The target is a DUF386 domain-containing protein from Vibrio.

Target sequence: MIISKFGCSDNQALFSPLVNDIFDYVTSMDLDNLAPGKYDIKHIESDEAFFLVQEYETLEESQFGAEFHQTYTDVQFLLYGEERFGWAIASDEEYRILHRTCNFDQDRDIGFIGHNNNLLDLNENIMKPGAFYVFTPRTIHMPSLAISTPTKVKKIVIKIETSLLSDSVNFKPMSTVINESPNLWAVG

Starting minibinder sequence: RNSPEYDVAQDYADKDDPTARKYAKNFIKYLAMHMGYNPDDVPDEVEEDAEEQLDDVEEVRAERAAAQ

This is the structural model for those sequences.
């Protein structure tokens, strides 16, 4: 799980130029006035990245348990409200076991591990406006829980095809590459 | 293609049991929201497709419960 803020300078080190461009596009929109639904990201193929606007009420108990994805990485943030969520990082072996045992839905890109799954112990965090959270496919998450009593939230979920997160030799329109000092982490 | 939770929730939707019907309705809304629909304005075709996919989840849970 990665936690940051939009506009934080550390994002230049944490995320590729493509991912930061997606962040800039989404955050430039008048998100407070978007109805719940699915929205395209201009200049990105709709199956490579898009975002969801969600409005719901938090729940005292998880109805469906923890979930995970395969194709897309989630970048989640709240516009208003607050929620509690569970999370865990699956090892590659743990992920294979979960994927095999949960009957993963390929068309919806979602699997549910259930309420009584003992393979992973969940950590707990509070989501509030001001931060974003990156859930990669190995980041199992149980969202939408009330902190004390149910309350309304408005959430943005950016879906990014997971292969787009990595630096590749084919993605290099980086004017800053010429000005950056080489170091051991840059050769990897 | 479908998780057991989907199938169980749809089987519950077809029963005259208020708790099971509430579970199935909430699952359909959750899936609709995850797919980018407004959960309060789900097309009938999407709702029917989701309900069809929920049938096997209840059978698996019932089989597990009966296997004691």
């Amino acid at each position: 799980m990665i936690i940051s803020k939009f506009g934080c300078s550390d994002n230049q080190a944490l995320f590729s130029p493509l991912v930061n461009d997606i962040f800039d596009y989404v955050t430039s929109m008048d998100l407070d006035n978007l109805a719940p639904g699915k929205y395209d990201i201009k200049h990105i193929e709709s199956d490579e990245a898009f975002f969801l606007v969600q409005e719901y009420e938090t729940l005292e108990e998880s109805q469906f348990g923890a979930e995970f994805h395969q194709t897309y990485t989630d970048v989640q943030f709240l516009l208003y409200g607050e929620e509690r969520f569970g999370w865990a990082i699956a090892s590659d072996e743990e992920y294979r076991i979960l994927h095999r045992t949960c009957n993963f839905d390929q068309d919806r890109d979602i699997g549910f591990i259930g309420h009584n799954n003992n393979l992973l112990d969940l950590n707990e965090n509070i989501m509030k406006p001001g931060a974003f959270y990156v859930f990669t496919p190995r980041t199992i998450h149980m969202p939408s829980l009330a902190i004390s009593t149910p309350t309304k939230v408005k959430k943005i979920v950016i879906k990014i095809e997971t292969s787009l997160l990595s630096d590749s030799v084919n993605f290099k329109p980086m004017s800053t590459v010429i000005n950056e000092s080489p170091n051991l982490w840059a050769v990897g | 293609r479908n998780s057991p939770e989907y199938d169980v929730a749809q089987d519950y939707a077809d029963k005259d049991d208020p708790t099971a019907r509430k579970y199935a309705k909430n699952f359909i809304k959750y899936l609709a929201m995850h797919m980018g629909y407004n959960p309060d304005d789900v097309p009938d075709e999407v709702e029917e497709d989701a309900e069809e996919q929920l049938d096997d989840v209840e059978e698996v849970r019932a089989e597990r419960a009966a296997a004691q």

All structures and effects on binding described here are computed rather than measured, and they may be mistaken.

## Design 1: positions 2 and 30

With N2→H and Y30→L, the binder ranks worse than the starting sequence. In that parent, binder Y30 lies against target F64, E67 and F112 and hydrogen bonds to E67, while binder N2 makes a backbone hydrogen bond to target N103. Leucine cannot supply the bond to E67, a plausible cost, but the variant has no reliable placement to check this against.

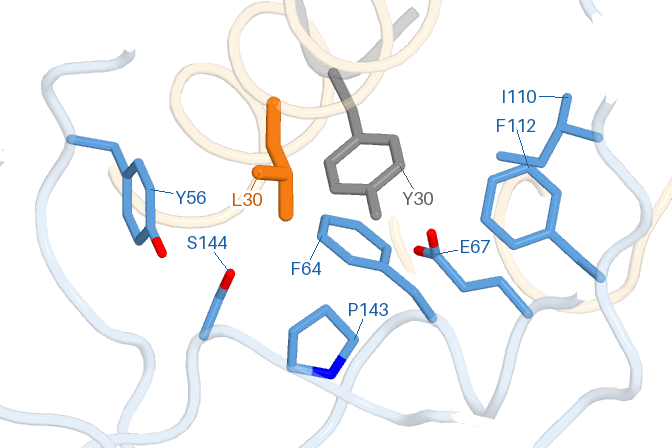
Binder Y30→L near target F64, E67 and F112, with the old side chain gray, the new one orange and target residues blue. Throughout, dashed lines are the polar contacts of just the one model drawn; the text goes by what most predictions agree on, which may be fewer bonds.

## Design 2: positions 1 and 27

R1→Y together with F27→Y ranks worse, and the predicted binding mode is uncertain. Tyrosine cannot keep binder R1's salt bridge to target D107. Binder F27, in helix 2, rests on target F64 and F112, a greasy patch that may not welcome a hydroxyl. Either edit could be responsible.

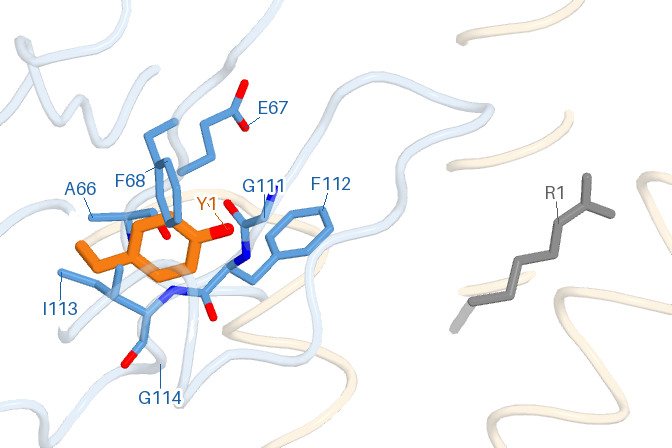
Binder R1→Y, with the variant overlaid on the parent's pose, and target E67, F68 and F112.

## Design 3: positions 1 and 31

The combination of R1→M and L31→F also ranks worse. Methionine again removes the charge that pairs with target D107, and phenylalanine may be too bulky where binder L31 fits against target R108 and F112. Both ideas remain conjecture, since the model cannot dock this variant convincingly.

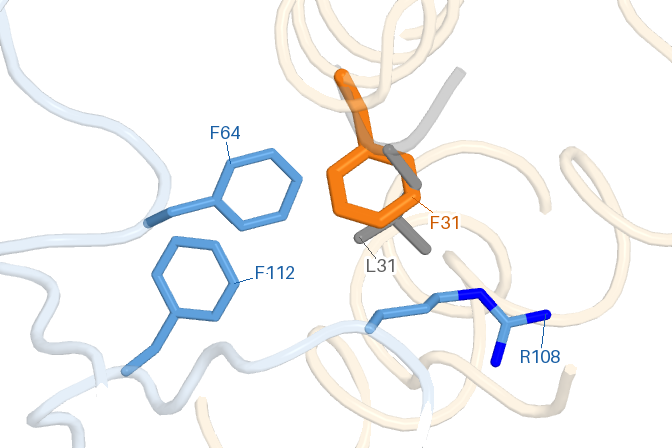
Binder L31→F beside target F64, R108 and F112.

## Design 4: positions 38 and 49

N38→Y and D49→E give a design that ranks worse, again without a trustworthy pose. Binder N38 is a loop residue touching target P36, whereas binder D49, in helix 3, has no consistent partner on the target. A large ring might disturb the loop, but the contacts do not settle the cause.

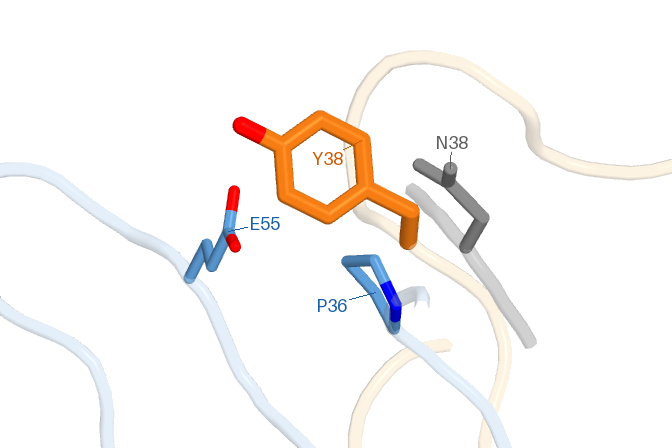
Binder N38→Y near target P36 and E55.

## Design 5: positions 30 and 38

Carrying Y30→H and N38→D, this design ranks better and becomes the parent sequence. Binder H30 keeps the contacts with target F64 and F112 and the hydrogen bond to E67, so a smaller polar ring can do both jobs. Binder D38 still meets target P36.

The pose also shifts. Binder Y23 leaves target F64 to lie against Q63 and hydrogen bond to E61, and binder M33 gains a backbone hydrogen bond to target Q54. The benefit may come from this reseating, though neither edit can be credited alone.

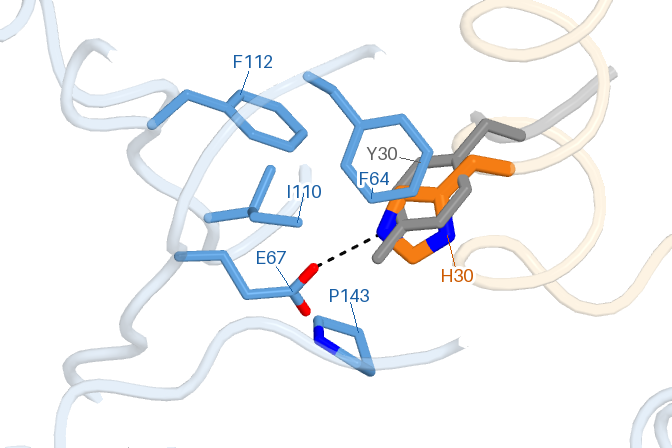
Binder Y30→H among target F64, E67, I110 and F112.

## Design 6: positions 27 and 57

F27→L with V57→M ranks far worse than the new parent, and no dependable complex emerges. Both binder positions normally touch target F112, and F27 also covers F64. Shrinking one side chain while lengthening the other probably spoils the fit around these aromatic rings.

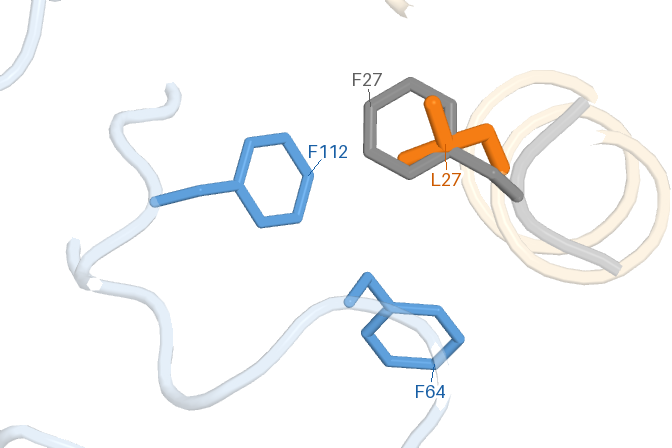
Binder F27→L, with the variant superimposed on the parent's pose, beside target F64 and F112.

## Design 7: positions 18 and 22

After P18→A and K22→E, the design ranks far better, and both edits pass into the parent sequence. Local contacts explain little: binder position 18 has no lasting contact before or after, and position 22 only grazes target Q63 with either charge. Both lie in helix 2, which alanine may stabilize relative to proline.

The binder does move. Its R1 gains a backbone hydrogen bond to target N103, and its P4 settles against target D105 and F112. Meanwhile, binder D49 and Q53 let go of target R108 and D105, respectively. I would infer an indirect effect on how the helices sit.

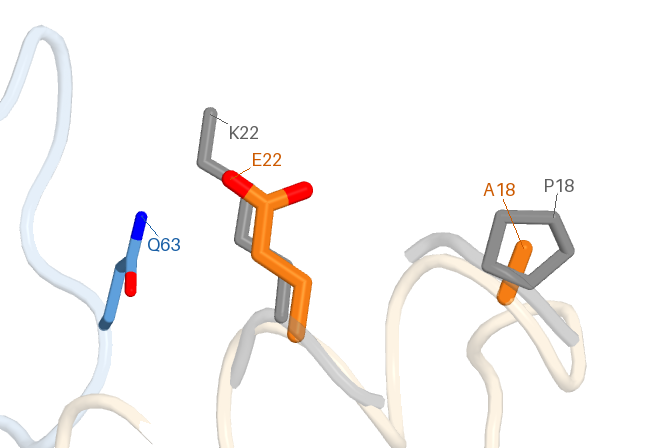
Binder K22→E and P18→A, shown with target Q63.

## Design 8: positions 1 and 22

R1→L and E22→Y leave the ranking about the same, so the parent stays. Binder L1 loses the backbone hydrogen bond to target N103, and binder Y22 brushes target Q63 as lightly as glutamate does. Neither that bond nor a negative charge at 22 appears essential.

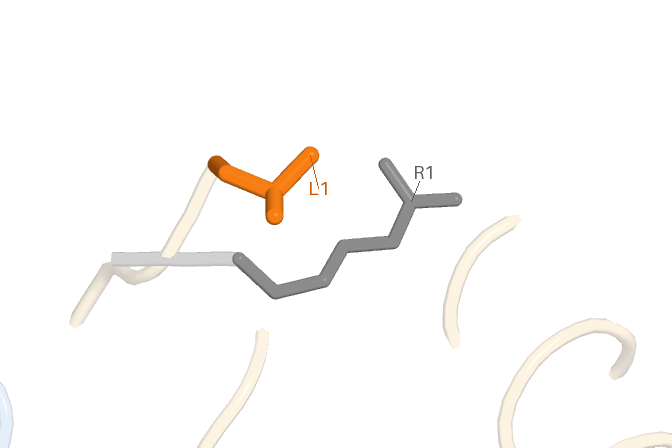
Binder R1→L, with no target residue near enough to be drawn.

## Design 9: positions 11 and 23

The ranking hardly moves with D11→E and Y23→F, and neither is kept. In binder helix 1, E11 reproduces aspartate's contacts with target G114 and H115, including hydrogen bonds to the H115 backbone and side chain. Binder F23 cannot hydrogen bond to target E61 but lies against both E61 and Q63, suggesting that the hydroxyl is dispensable. Binder R1 again releases target N103.

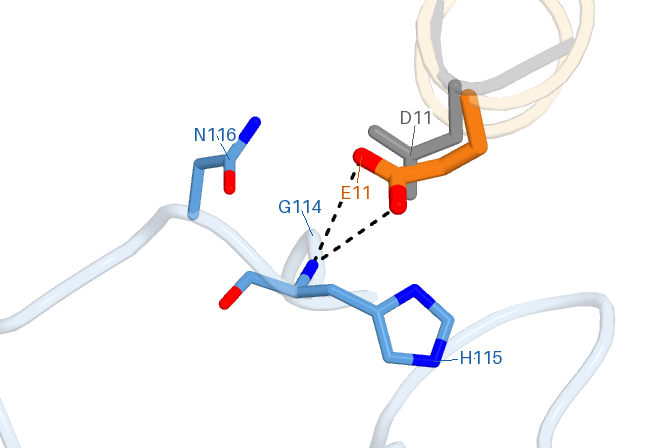
Binder D11→E beside target G114, H115 and N116.

## Design 10: positions 12 and 36

Y12→V paired with G36→F ranks far worse. Binder Y12 rests against target Q63 and hydrogen bonds to its backbone, whereas valine scarcely reaches it. Binder G36, in the loop after helix 2, makes a backbone-to-backbone hydrogen bond with target strand residue K38. Phenylalanine trades that for contacts with target K38, F50 and L52.

Nearby, binder M33 and H34 lose their hydrogen bonds to target Q54 and R108, respectively. The added bulk may pry this segment away, although losing Y12 could matter too.

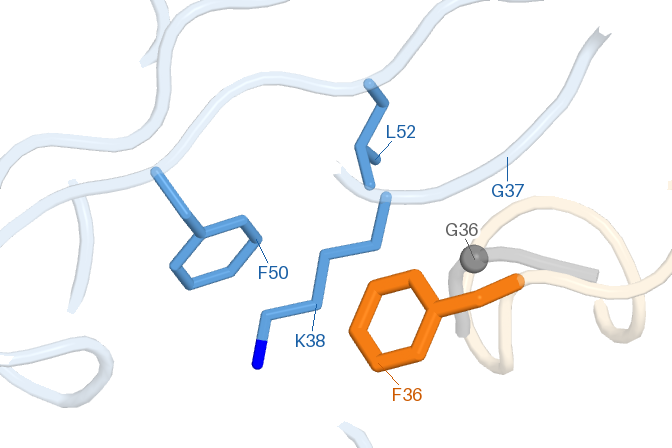
Binder G36→F near target G37, K38, F50 and L52.

## Design 11: positions 34 and 35

A design with H34→D and M35→A ranks about level with the parent, which is retained. Binder H34 hydrogen bonds to the backbone of target R108 and touches I110. Aspartate instead forms a salt bridge with target K159, while coming close to the like charge of E67. Binder A35 gives up methionine's contact with target R108. Gains and losses may roughly cancel.

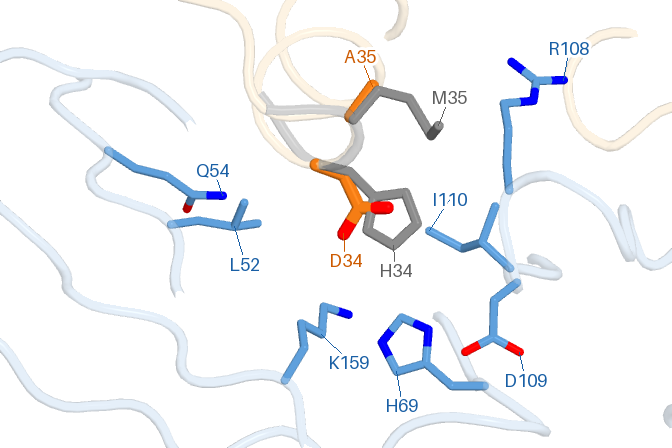
Binder H34→D and M35→A with target R108, I110 and K159.

## Design 12: positions 4 and 33

Introducing P4→K and M33→Q makes the design rank worse. Binder Q33 preserves methionine's contacts with target Q54 and Y56 and adds a hydrogen bond to the E55 backbone. Binder K4, however, abandons target D105 and F112 and only skims T101.

Helix 1 rearranges its contacts: binder E5 and Y6 find partners along target T101 to N103, but E5 loses its salt bridge to target R108, and binder R1 and D7 lose backbone hydrogen bonds with N103. Position 4 is thus the likelier culprit.

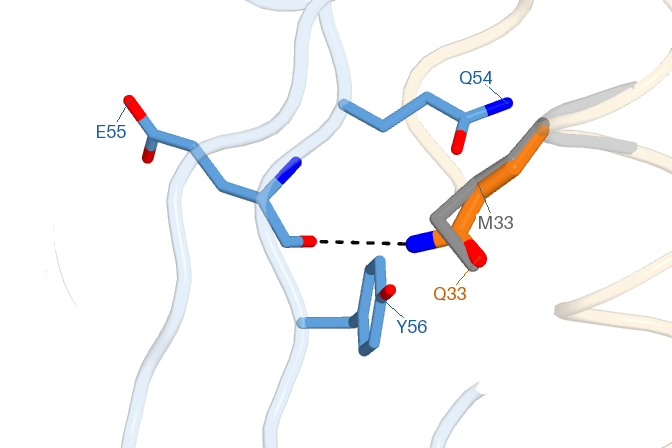
Binder M33→Q against target Q54, E55 and Y56.

## Design 13: positions 4 and 7

P4→V with D7→T makes no real difference to the ranking and is not adopted. Binder V4 loses target D105 but stays on F112, as suits a compact hydrophobic residue. Binder T7 keeps a hydrogen bond to target N103, though it lacks aspartate's packing and bond to the backbone there. This reduced grip seems sufficient.

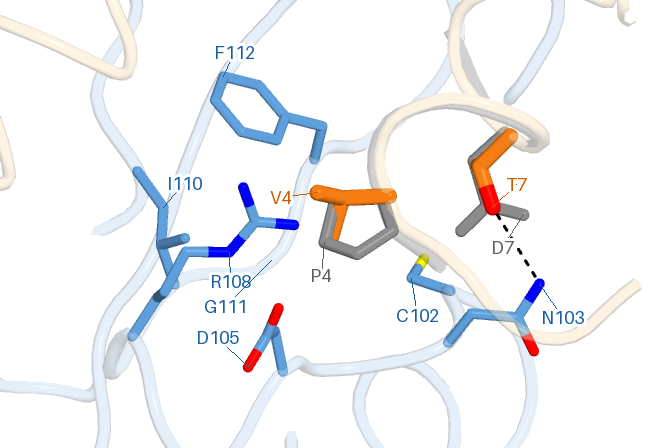
Binder P4→V and D7→T near target N103, D105 and F112.

## Design 14: positions 30 and 36

Combining H30→Y with G36→M ranks far worse. Binder Y30 recovers its original contacts, including the hydrogen bond to target E67. Binder M36 touches target K38 and F50 but forfeits glycine's backbone bond to K38. Elsewhere, binder N26 gains contact with target F64 as V8 loses it, and binder R1 and H34 lose their hydrogen bonds.

The echo of design 10 points to bulk at position 36, although reversing an edit from design 5 may contribute.

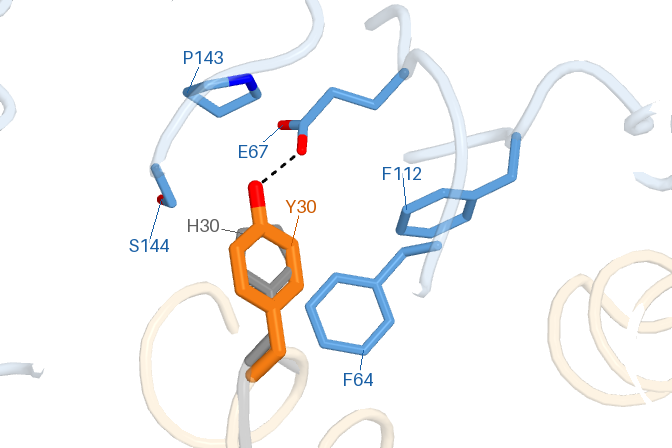
Binder H30→Y beside target F64, E67 and F112.

## Design 15: positions 3 and 4

This design, with S3→A and P4→G, ranks worse. Binder position 3 is peripheral with either residue. Binder G4 makes a backbone hydrogen bond with target N103 but has no side chain to cover D105 and F112. Binder R1, E5 and D7 lose the same interactions as in design 12, suggesting that a compact side chain against target F112 holds helix 1 in place.

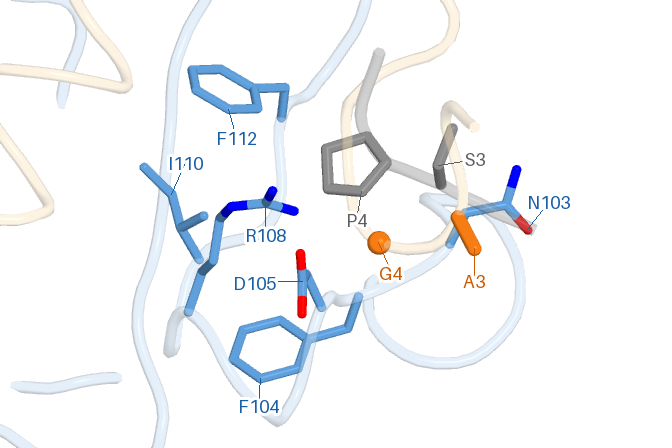
Binder P4→G and S3→A near target N103, D105, R108 and F112.

## Design 16: positions 2 and 50

With N2→D and A50→L, the design ranks far worse. Binder position 2 only brushes target N103 in either form, and position 50 makes no persistent target contact. Binder R1 loses its bond to N103 and V8 leaves target F64, but these changes do not readily explain so large a drop. Leucine might disturb the packing of helix 3 within the binder.

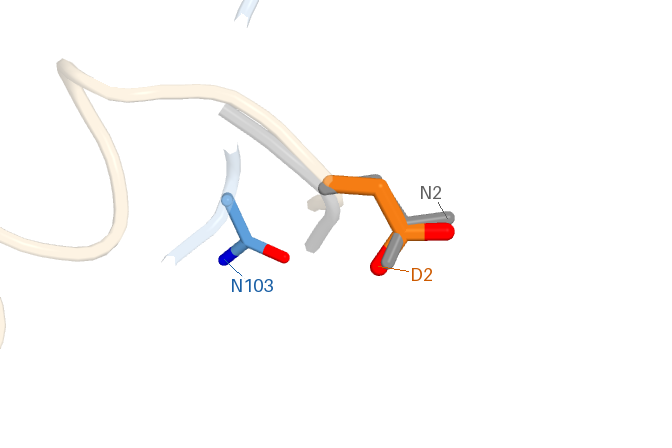
Binder N2→D next to target N103.

## Design 17: positions 4 and 56

P4→V and D56→Y rank much like the parent, which stands. Binder V4 again holds target F112 without D105, and binder position 56 stays clear of the interface. Binder L31 loses contact with target I110 at no evident cost. Valine once more looks like a fair substitute for proline.

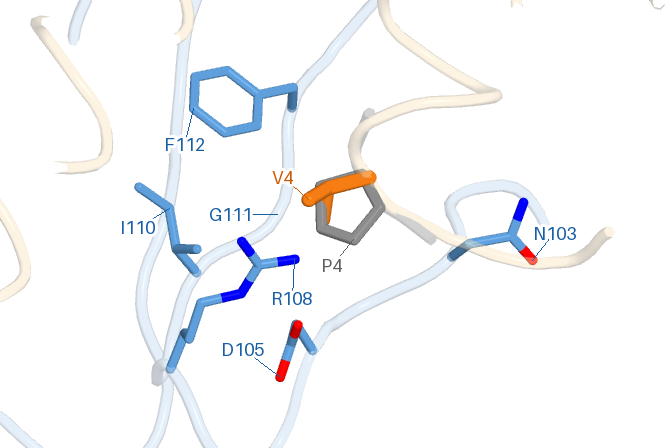
Binder P4→V with target D105, I110 and F112.

## Design 18: positions 1 and 35

The pair R1→W and M35→W ranks worse. Binder W1 keeps the backbone hydrogen bond to target N103. Binder W35 extends methionine's contact with target R108 to D107, while binder L31 loses target I110. Design 17 tolerates that loss, so the cause is unclear, although this charged target loop may be a poor home for a large ring.

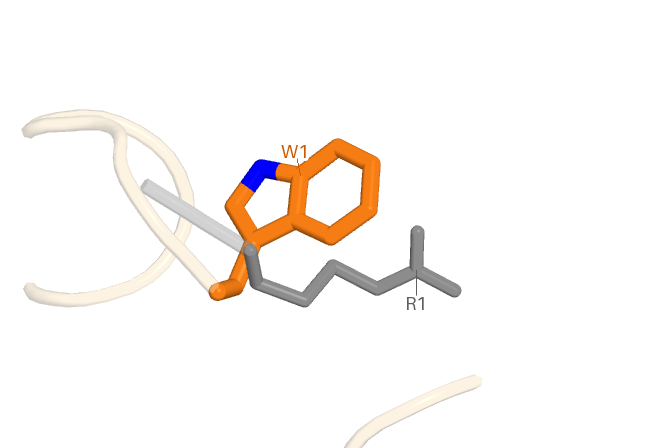
Binder R1→W, with no target residue within drawing range.

## What the target wants

The best overall is design 7, which carries P18→A, K22→E, Y30→H and N38→D. It ranks far better than the start, and its interface is predicted with confidence.

Final sequence: RNSPEYDVAQDYADKDDATAREYAKNFIKHLAMHMGYDPDDVPDEVEEDAEEQLDDVEEVRAERAAAQ

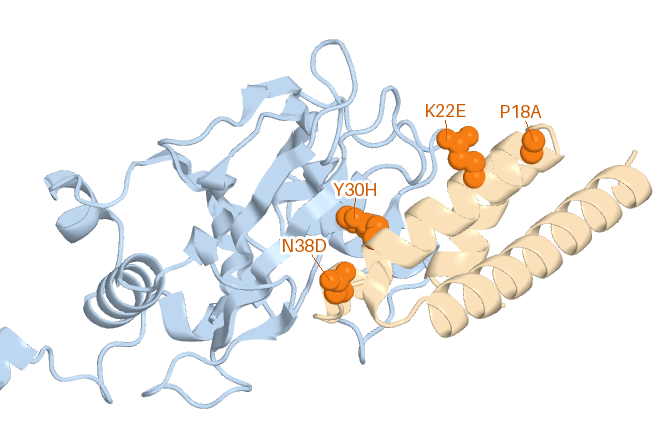
The final complex, with the target pale blue, the binder pale orange and side chains that differ from the start as orange spheres.

Because the edits come in pairs, preferences at single positions are inferences. The predictions favor a close hydrophobic fit around target F64 and F112, supplied by binder V8, F27 and L31, with a compact proline or valine at 4. At binder position 30, they favor a ring that also hydrogen bonds to target E67, with histidine in the best design. Alanine at 18 may support this arrangement indirectly.

Around that core, they favor glycine at binder position 36 for backbone pairing with target K38, next to binder M33 lying against target Q54 and Y56. Polar contacts complete the modelled interface: binder E5 with target R108, aspartate or threonine at 7 with N103, an acidic residue at 11 with H115, and Y12 with Q63. Binder positions 22, 23 and 56 appear more forgiving.

The predictions argue against bulk at binder position 36, lysine or glycine at 4, and changes to F27 or its hydrophobic neighbors. Large rings that merely add contacts bring no predicted gain in binding, and even edits at or beyond the edge of the interface, such as N2→D with A50→L, can be costly.